# Fitting a helical minibinder to a Bacteroidota histidine kinase

This site poses a problem of mixed chemistry. Aromatic and aliphatic side chains lie beside charged residues and exposed backbone, and a binder must cover the greasy parts without leaving polar groups stripped of water and partners. The target is a histidine kinase from Bacteroidota, possibly just one domain of it, and the binder is a 66-residue minibinder that meets it with two helices and their connecting loop.

Target sequence: MSKLGPIIIVEDDPDDQEIIKEIFQNLQIKNQVLLFENGVPALEYLIATSEQMFLILCDVNMPGMNGLELRRQVDKNRELKLKSIPFVFLTTAASGKIVKEAYEMSVQGFFQKPSSFKEFESLIKSIYDYWQQCRHPNN

Starting design: SMSPAEREAAALRAMNQRMLDLLQQNFEQVIAGFDDEEDREEIRRAHQKMVQGYYDLARELLAELQ

Backbone model:
């Protein structure tokens, strides 16, 4: 059940949304994928759902509630914090204060999006395979 | 030949090492973008915290395979 929980993707760029969808298809990932354009609808879903989430992949720079604020809200919410959902930043990453802050807030990872499709697919596979291995089969 | 538990433990260690390698490569890219030593030290500390978290989780999961 938890190995098949939904994957939350928070990404405002439609090209990156399509790339991630194609990667998941190529990797034959069976988890439900829930796409949100910023942190507001993502947070609303996370608070309202009774489902056990598998993973959150979140861009840092987005209009509205950005990835840093979403991370803060998840950490602030006692019930979401207790669920211990892996939260990984994926970003085009610029240097500067926002990159430093995002990196300092990362517990399960902060990764720059690779520019090649093949490297991006490999990164997603590594993240997915790791968290799949960490979950008990009957959980 | 290995037991099912030993195969799962080997797979877990290999996955953990692959993740740690990715974290290290990404850390090297991130820290190269900062010149200020205080900023670099904070990033280094955050990186160590992430790495330790992955080691702790791997240790926990390996113990459960016993």
């Amino acid at each position: 059940m938890s190995k098949l929980g939904p994957i939350i993707i928070v990404e405002d760029d439609p090209d990156d949304q399509e790339i991630i969808k194609e990667i998941f298809q190529n990797l034959q990932i069976k988890n439900q994928v829930l796409l949100f354009e910023n942190g507001v609808p993502a947070l609303e879903y996370l608070i309202a759902t009774s489902e056990q989430m598998f993973l959150i992949l979140c861009d840092v720079n987005m209009p509205g509630m950005n990835g840093l604020e979403l991370r803060r809200q998840v950490d602030k919410n006692r019930e979401l914090k207790l669920k211990s959902i892996p939260f990984v930043f994926l970003t085009t990453a610029a240097s500067g204060k926002i990159v430093k802050e995002a990196y300092e807030m990362s517990v399960q990872g902060f990764f720059q999006k690779p520019s090649s499709f093949k490297e991006f697919e490999s990164l997603i596979k590594s993240i997915y395979d790791y968290w799949q291995q960490c979950r008990h089969p009957n959980n | 030949s290995m037991s099912p538990a030993e195969r799962e433990a080997a797979a877990l260690r290999a996955m953990n090492q692959r993740m740690l390698d990715l974290l290290q490569q990404n850390f090297e890219q991130v820290i190269a973008g900062f010149d200020d030593e205080e900023d670099r030290e904070e990033i280094r500390r955050a990186h160590q915290k992430m790495v330790q978290g992955y080691y702790d989780l791997a240790r926990e999961l390996l113990a459960e395979l016993q």

All structures and binding outcomes here are computed, not measured. Each variant is made from the working design, the best so far, and compared with it. Residues numbered up to 66 are the binder's, and those with higher numbers are the target's.

## 1. F27Y

Q: What does F27Y do to the binder's predicted affinity for the target?

A: Nothing meaningful. F27, on the first helix, only grazes the target's Y103. Tyrosine rests more fully against that ring, but the closer contact brings no clear benefit, so F27 stays.

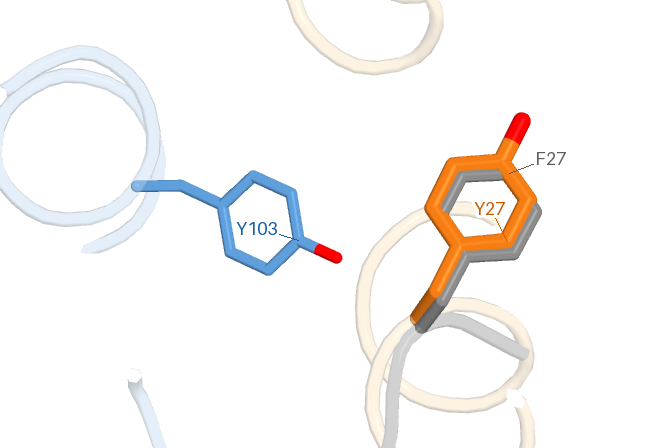
F27Y beside Y103, with the old side chain in gray, the new one in orange and the target's residues in blue. In every panel, a dashed line is a polar contact in that particular model; the text follows the consensus of the predictions, so the two can differ.

## 2. M19D+L61F

Q: True or false: the M19D+L61F variant is predicted to outperform the working design.

A: False, it is predicted to fall far short and is dropped. M19 on the first helix lies against the target's Y130, and L61 on the second against C134. The variant cannot be placed reliably, so its contacts are unknown. A charge on a hydrophobic surface is a plausible cause, but the bulkier F61 could also be responsible.

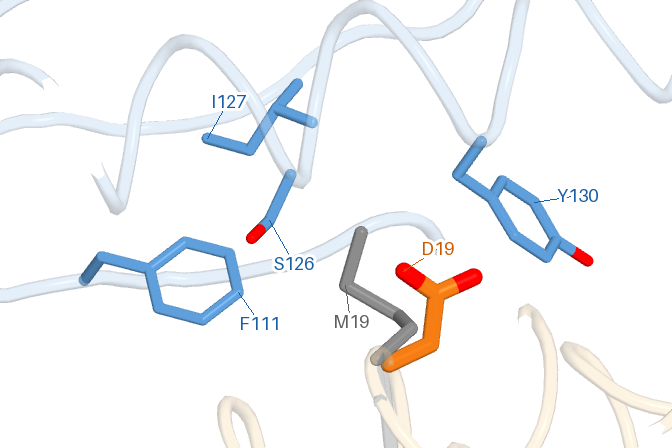
M19D near the target's F111, S126, I127 and Y130, with the variant laid onto the earlier design's pose.

## 3. N16T

Q: Is the interaction with the target likely to be reinforced by N16T?

A: Yes, the prediction improves, and N16T enters the working design. Both asparagine and threonine merely brush the target's Y130 from the first helix, while the binder's F34 loses its contact with V99. These contacts do not explain the gain.

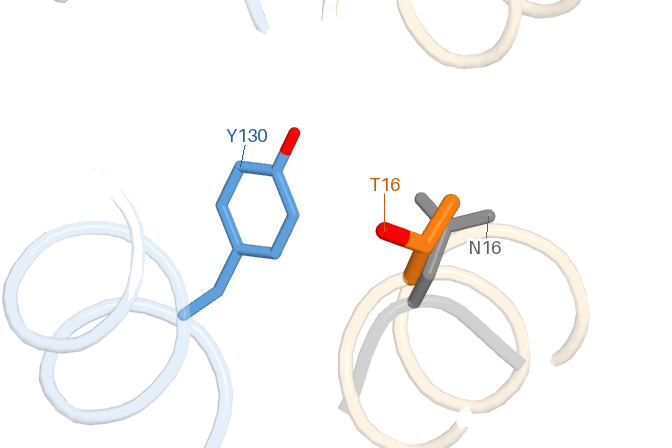
N16T next to the target's Y130.

## 4. L22G+D39Q

Q: Tell me if L22G+D39Q compromises predicted binding.

A: Yes, severely, and neither mutation is kept. L22 on the first helix lightly touches the target's F111, L123 and S126, whereas glycine retains only a faint contact with F111. On the second helix, Q39 gives up the salt bridge that D39 makes with K100. The binder's V30 and F34 also shift their contacts. Glycine removes hydrophobic surface and tends to destabilize helices, but either mutation could contribute.

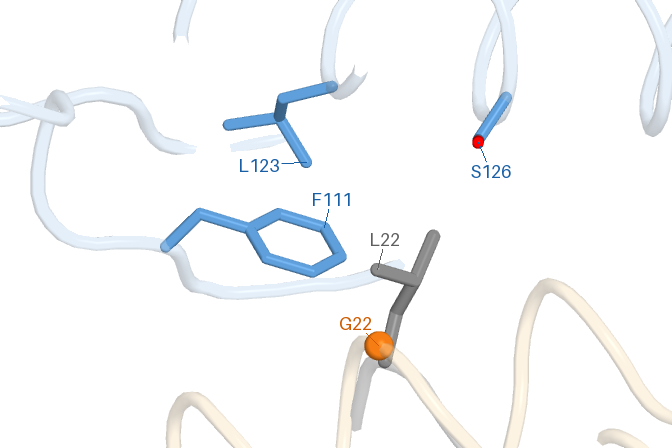
L22G facing the target's F111, L123 and S126.

## 5. L12V+M50F

Q: What does L12V+M50F do to the computed affinity?

A: Lowers it sharply, so the pair is set aside. On the first helix, valine hardly reaches the target's Q133, which L12 lies against. On the second, M50 covers G109, while F50 meets Y103 and V107 instead. Contacts of M19 with I127 and Y54 with Q108 also disappear. A rigid ring may seat poorly here, though the shortened residue 12 could share the blame.

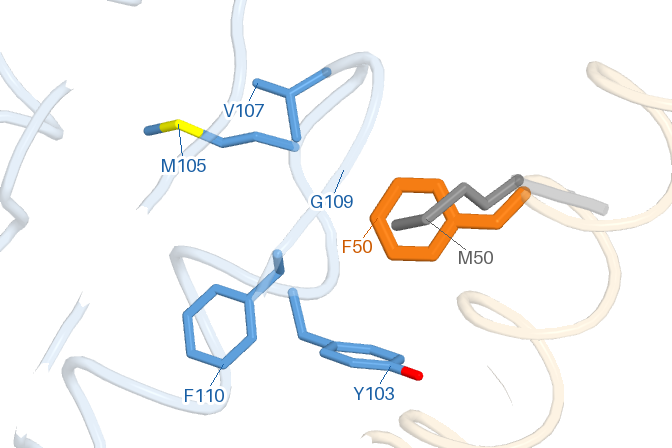
M50F among the target's Y103, M105, V107, G109 and F110.

## 6. E8T

Q: True or false: the E8T variant is expected to bind better than the working design.

A: False, the two are expected to tie. E8, early in the first helix, leans on the target's H136, and the shorter threonine just skims H136 and Q133. This peripheral contact appears to matter little. E8 remains.

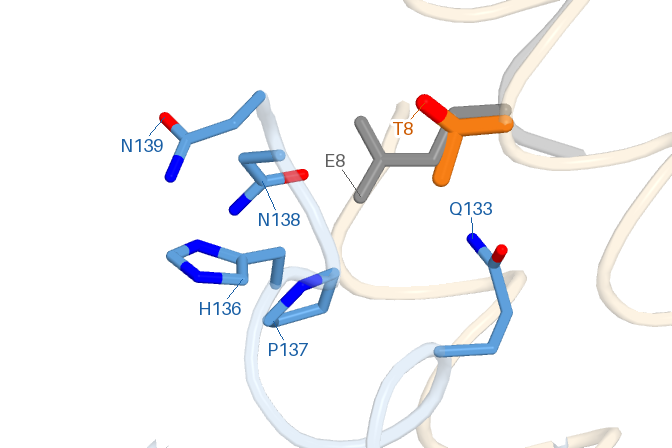
E8T near the target's Q133, H136 and P137.

## 7. E42K

Q: Is E42K likely to strengthen the interaction?

A: No, it is likely left as is. E42 on the second helix forms a salt bridge with the target's K100 but sits near the like-charged E104. Lysine reverses the situation, touching E104 while approaching the positive K100, and F34 regains V99. With both charges nearby, the trade may roughly cancel. E42K is not adopted.

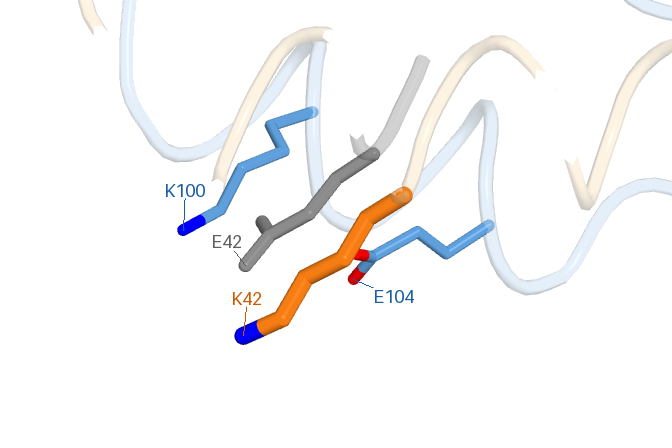
E42K beside the target's K100 and E104.

## 8. R18S

Q: Tell me if R18S weakens modelled binding.

A: No, modelled binding is intact, though no better. R18 on the first helix makes only glancing contact with the target's S126, and serine makes no lasting contact at all. The long side chain seems to add little to the interface. The working design is unchanged.

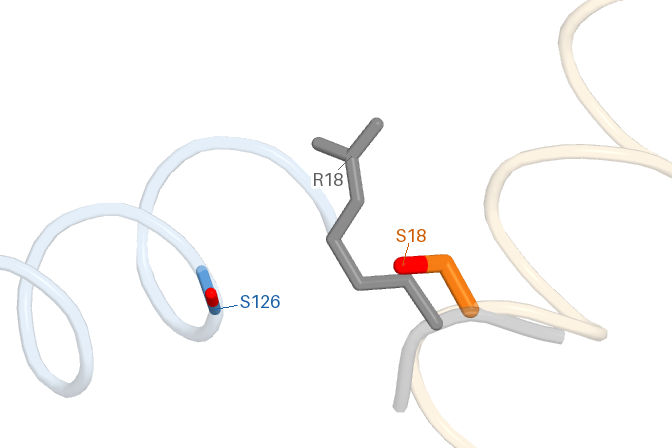
R18S opposite the target's S126.

## 9. N26S

Q: What does N26S do to predicted affinity?

A: Raises it, and the mutation is carried forward. From the first helix, N26 hydrogen-bonds to the backbone of F110 and Q112 in a target strand. Serine keeps the bond to F110 and the contact with F111, but lets go of Q112. Meanwhile L22 settles against F111 and L123, and E64 gains a hydrogen bond to H136. The smaller side chain may let the helix fit more snugly.

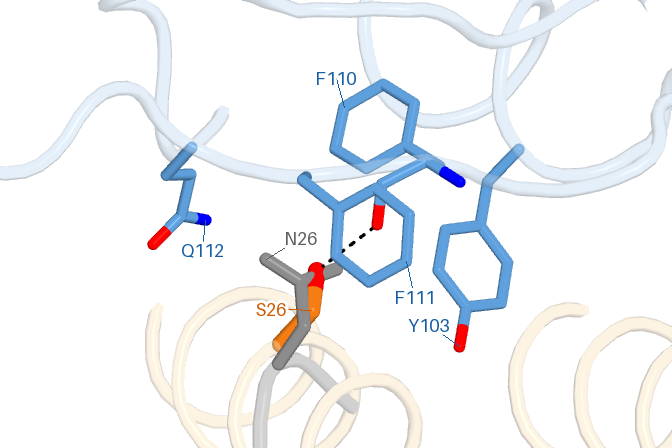
N26S near the target's Y103, F110, F111 and Q112.

## 10. M19E+D39G

Q: True or false: M19E+D39G would beat the working design in predicted binding.

A: False, it would do far worse and is discarded. M19 nestles among the target's F111, I127 and Y130, and D39 pairs with K100. No dependable binding arrangement emerges for the variant. Both variants with an acid at position 19 fare badly, suggesting that this patch resists burying a charge, although each carries another mutation, here a helix-loosening glycine.

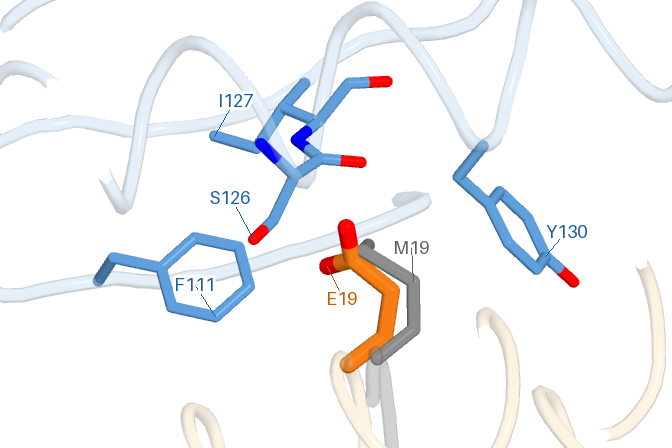
M19E near the target's F111, S126, I127 and Y130.

## 11. D39Y

Q: Is D39Y likely to reinforce the interaction?

A: No, it likely makes little difference, and D39 stays. Tyrosine surrenders the salt bridge to the target's K100 but lies along K97 and K100, whose long hydrocarbon stems can suit a ring. The bridge therefore looks replaceable. That shifts suspicion toward L22G and M19E in the earlier pairs, though glutamine and glycine may simply lack tyrosine's compensating contact.

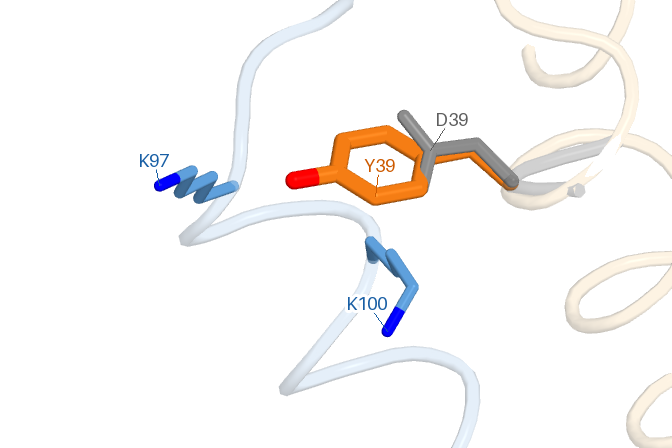
D39Y alongside the target's K97 and K100.

## 12. E42D+M50R

Q: Tell me if E42D+M50R compromises predicted binding.

A: It doesn't; it strengthens it, and both mutations join the working design. D42 preserves the salt bridge to the target's K100 and remains near E104. R50 exchanges methionine's contact with G109 for hydrogen bonds to the backbone of Y103, M105 and V107, and rests against Q108. Y54 also gains contact with W131. Arginine can donate to backbone carbonyls, as methionine and phenylalanine side chains cannot, so it is the likelier contributor, but it is not tested alone.

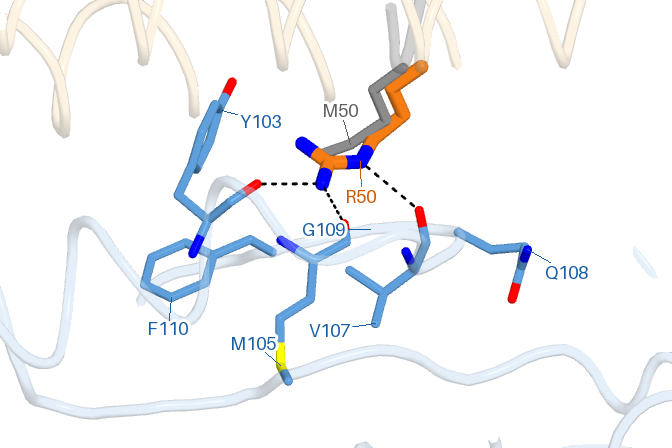
M50R among the target's Y103, M105, V107, Q108, G109 and F110.

## 13. E8R

Q: What does E8R do to the expected affinity?

A: Nothing of note; it holds steady, and E8 is retained. Glutamate now only skims the target's Q133 and H136, and arginine does the same with Q133 and P137, while Y54 slips off W131. This edge of the interface seems indifferent to charge.

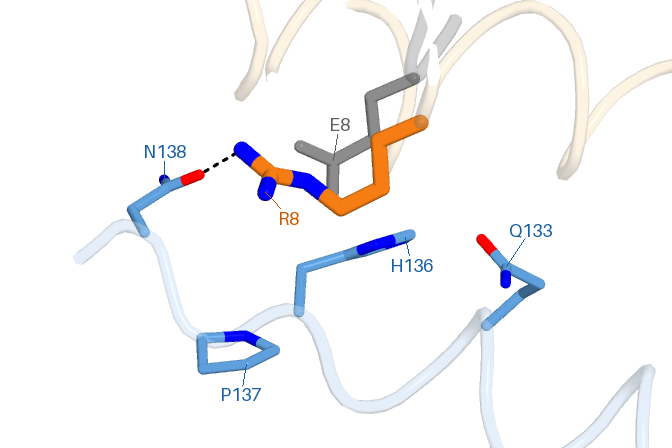
E8R near the target's Q133, H136, P137 and N138.

## 14. T16V+A46S

Q: True or false: the T16V+A46S variant is modelled to outperform the working design.

A: False, it underperforms by a wide margin in the prediction and is not kept. V16 sits more firmly against the target's Y130 than threonine does. On the second helix, A46 touches Y103 and E104, while serine keeps only Y103. M19 and L57 gain contacts, but L12, F34 and Y54 lose theirs with Q133, V99 and W131, respectively. A hydroxyl may be unwelcome at position 46, or valine may shift the first helix; the pair cannot separate these explanations.

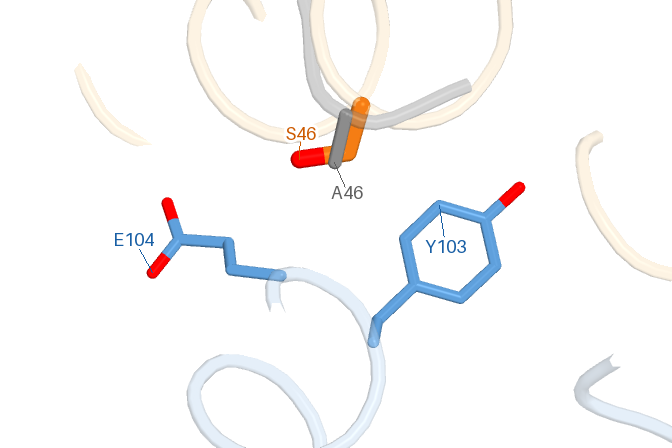
A46S against the target's Y103 and E104.

## 15. D42S

Q: Is the interaction likely to be reinforced by D42S?

A: No, it likely stays about level, so D42 remains. Serine loses the salt bridge to the target's K100, but replaces the close like charge with a hydrogen bond to E104. Loss and gain may offset each other, which fits the tolerance seen with lysine here.

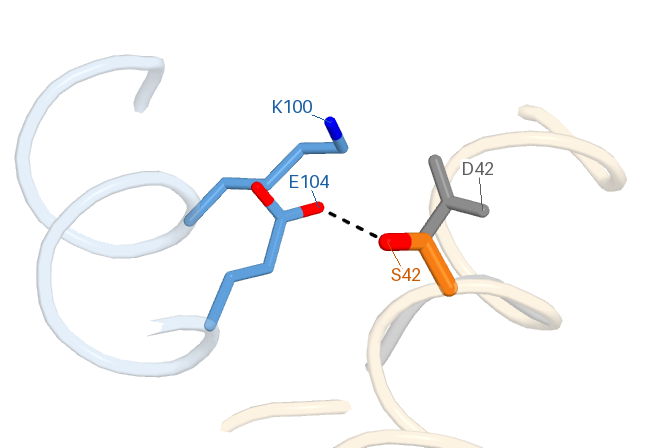
D42S near the target's K100 and E104.

## 16. E8R+F27Y

Q: Tell me if E8R+F27Y harms computed binding.

A: No, computed binding is essentially unchanged. R8 replaces glutamate's light contacts with hydrogen bonds to the target's Q133, involving backbone atoms, while Y27, like phenylalanine, only brushes Y103. R18 gains contact with S126, and Y54 loses W131. Mutations that are neutral separately prove neutral together, and neither is adopted.

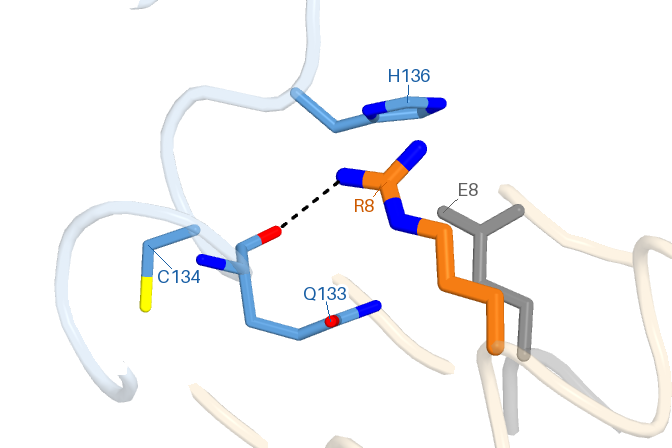
E8R beside the target's Q133, C134 and H136.

## 17. Y54E+L57E

Q: What does Y54E+L57E do to predicted affinity?

A: Lowers it greatly, and the pair is rejected. On the second helix, Y54 hydrogen-bonds to the backbone of the target's Q108 and covers Y130 and W131, while L57 also lies against W131. The glutamates form hydrogen bonds, E54 to Y130 and E57 to H136, but both leave W131, and the first helix loses contacts with Q133, I127 and F111. The new polar bonds apparently cannot repay the lost hydrophobic cover.

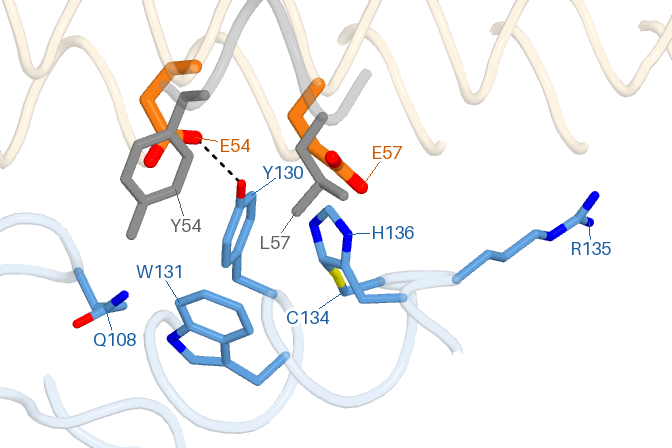
Y54E+L57E near the target's Q108, Y130, W131, C134 and H136.

## What this target wants from a binder

The best design overall carries N16T+N26S+E42D+M50R. It is predicted to bind far better than the starting design, with a confidently modelled interface.

Final design: SMSPAEREAAALRAMTQRMLDLLQQSFEQVIAGFDDEEDREDIRRAHQKRVQGYYDLARELLAELQ

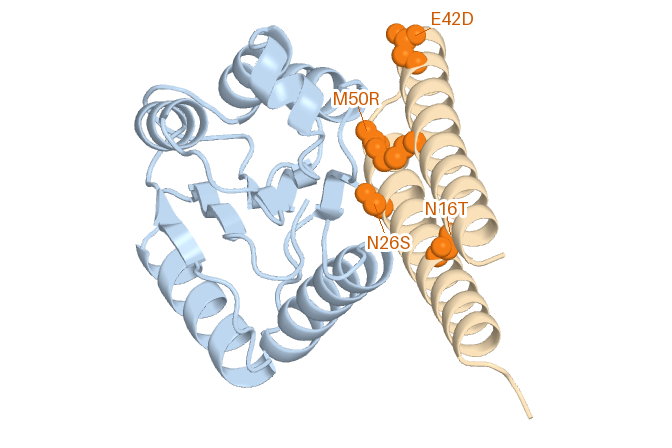
The final complex, with the target in pale blue, the binder in pale orange and the side chains that differ from the start as orange spheres.

The predictions favor hydrophobic side chains at binder positions 19, 22, 23 and 57 over the target's F111, L123, I127, Y130 and W131, with Y54 supplying both a ring and a hydrogen bond. V30, I43, A46 and H47 surround the target's Y103, and F34 covers the area around V99, although of these only A46 is varied.

Where the target exposes backbone, the predictions favor well-fitted hydrogen-bonding groups: a small serine at 26 and, probably, a long arginine at 50. Threonine is preferred to asparagine at 16, for no evident reason. Positions 8, 18, 27 and 42 tolerate the substitutions tried, and 39 accepts tyrosine, so neither salt bridge to K100 seems essential.

The predictions argue against acids at 19, 54 and 57 and glycine at 22, and suggest caution with L12V, T16V, A46S, M50F and L61F. Each of these warnings comes from a paired variant, so the blame on any single mutation remains an inference.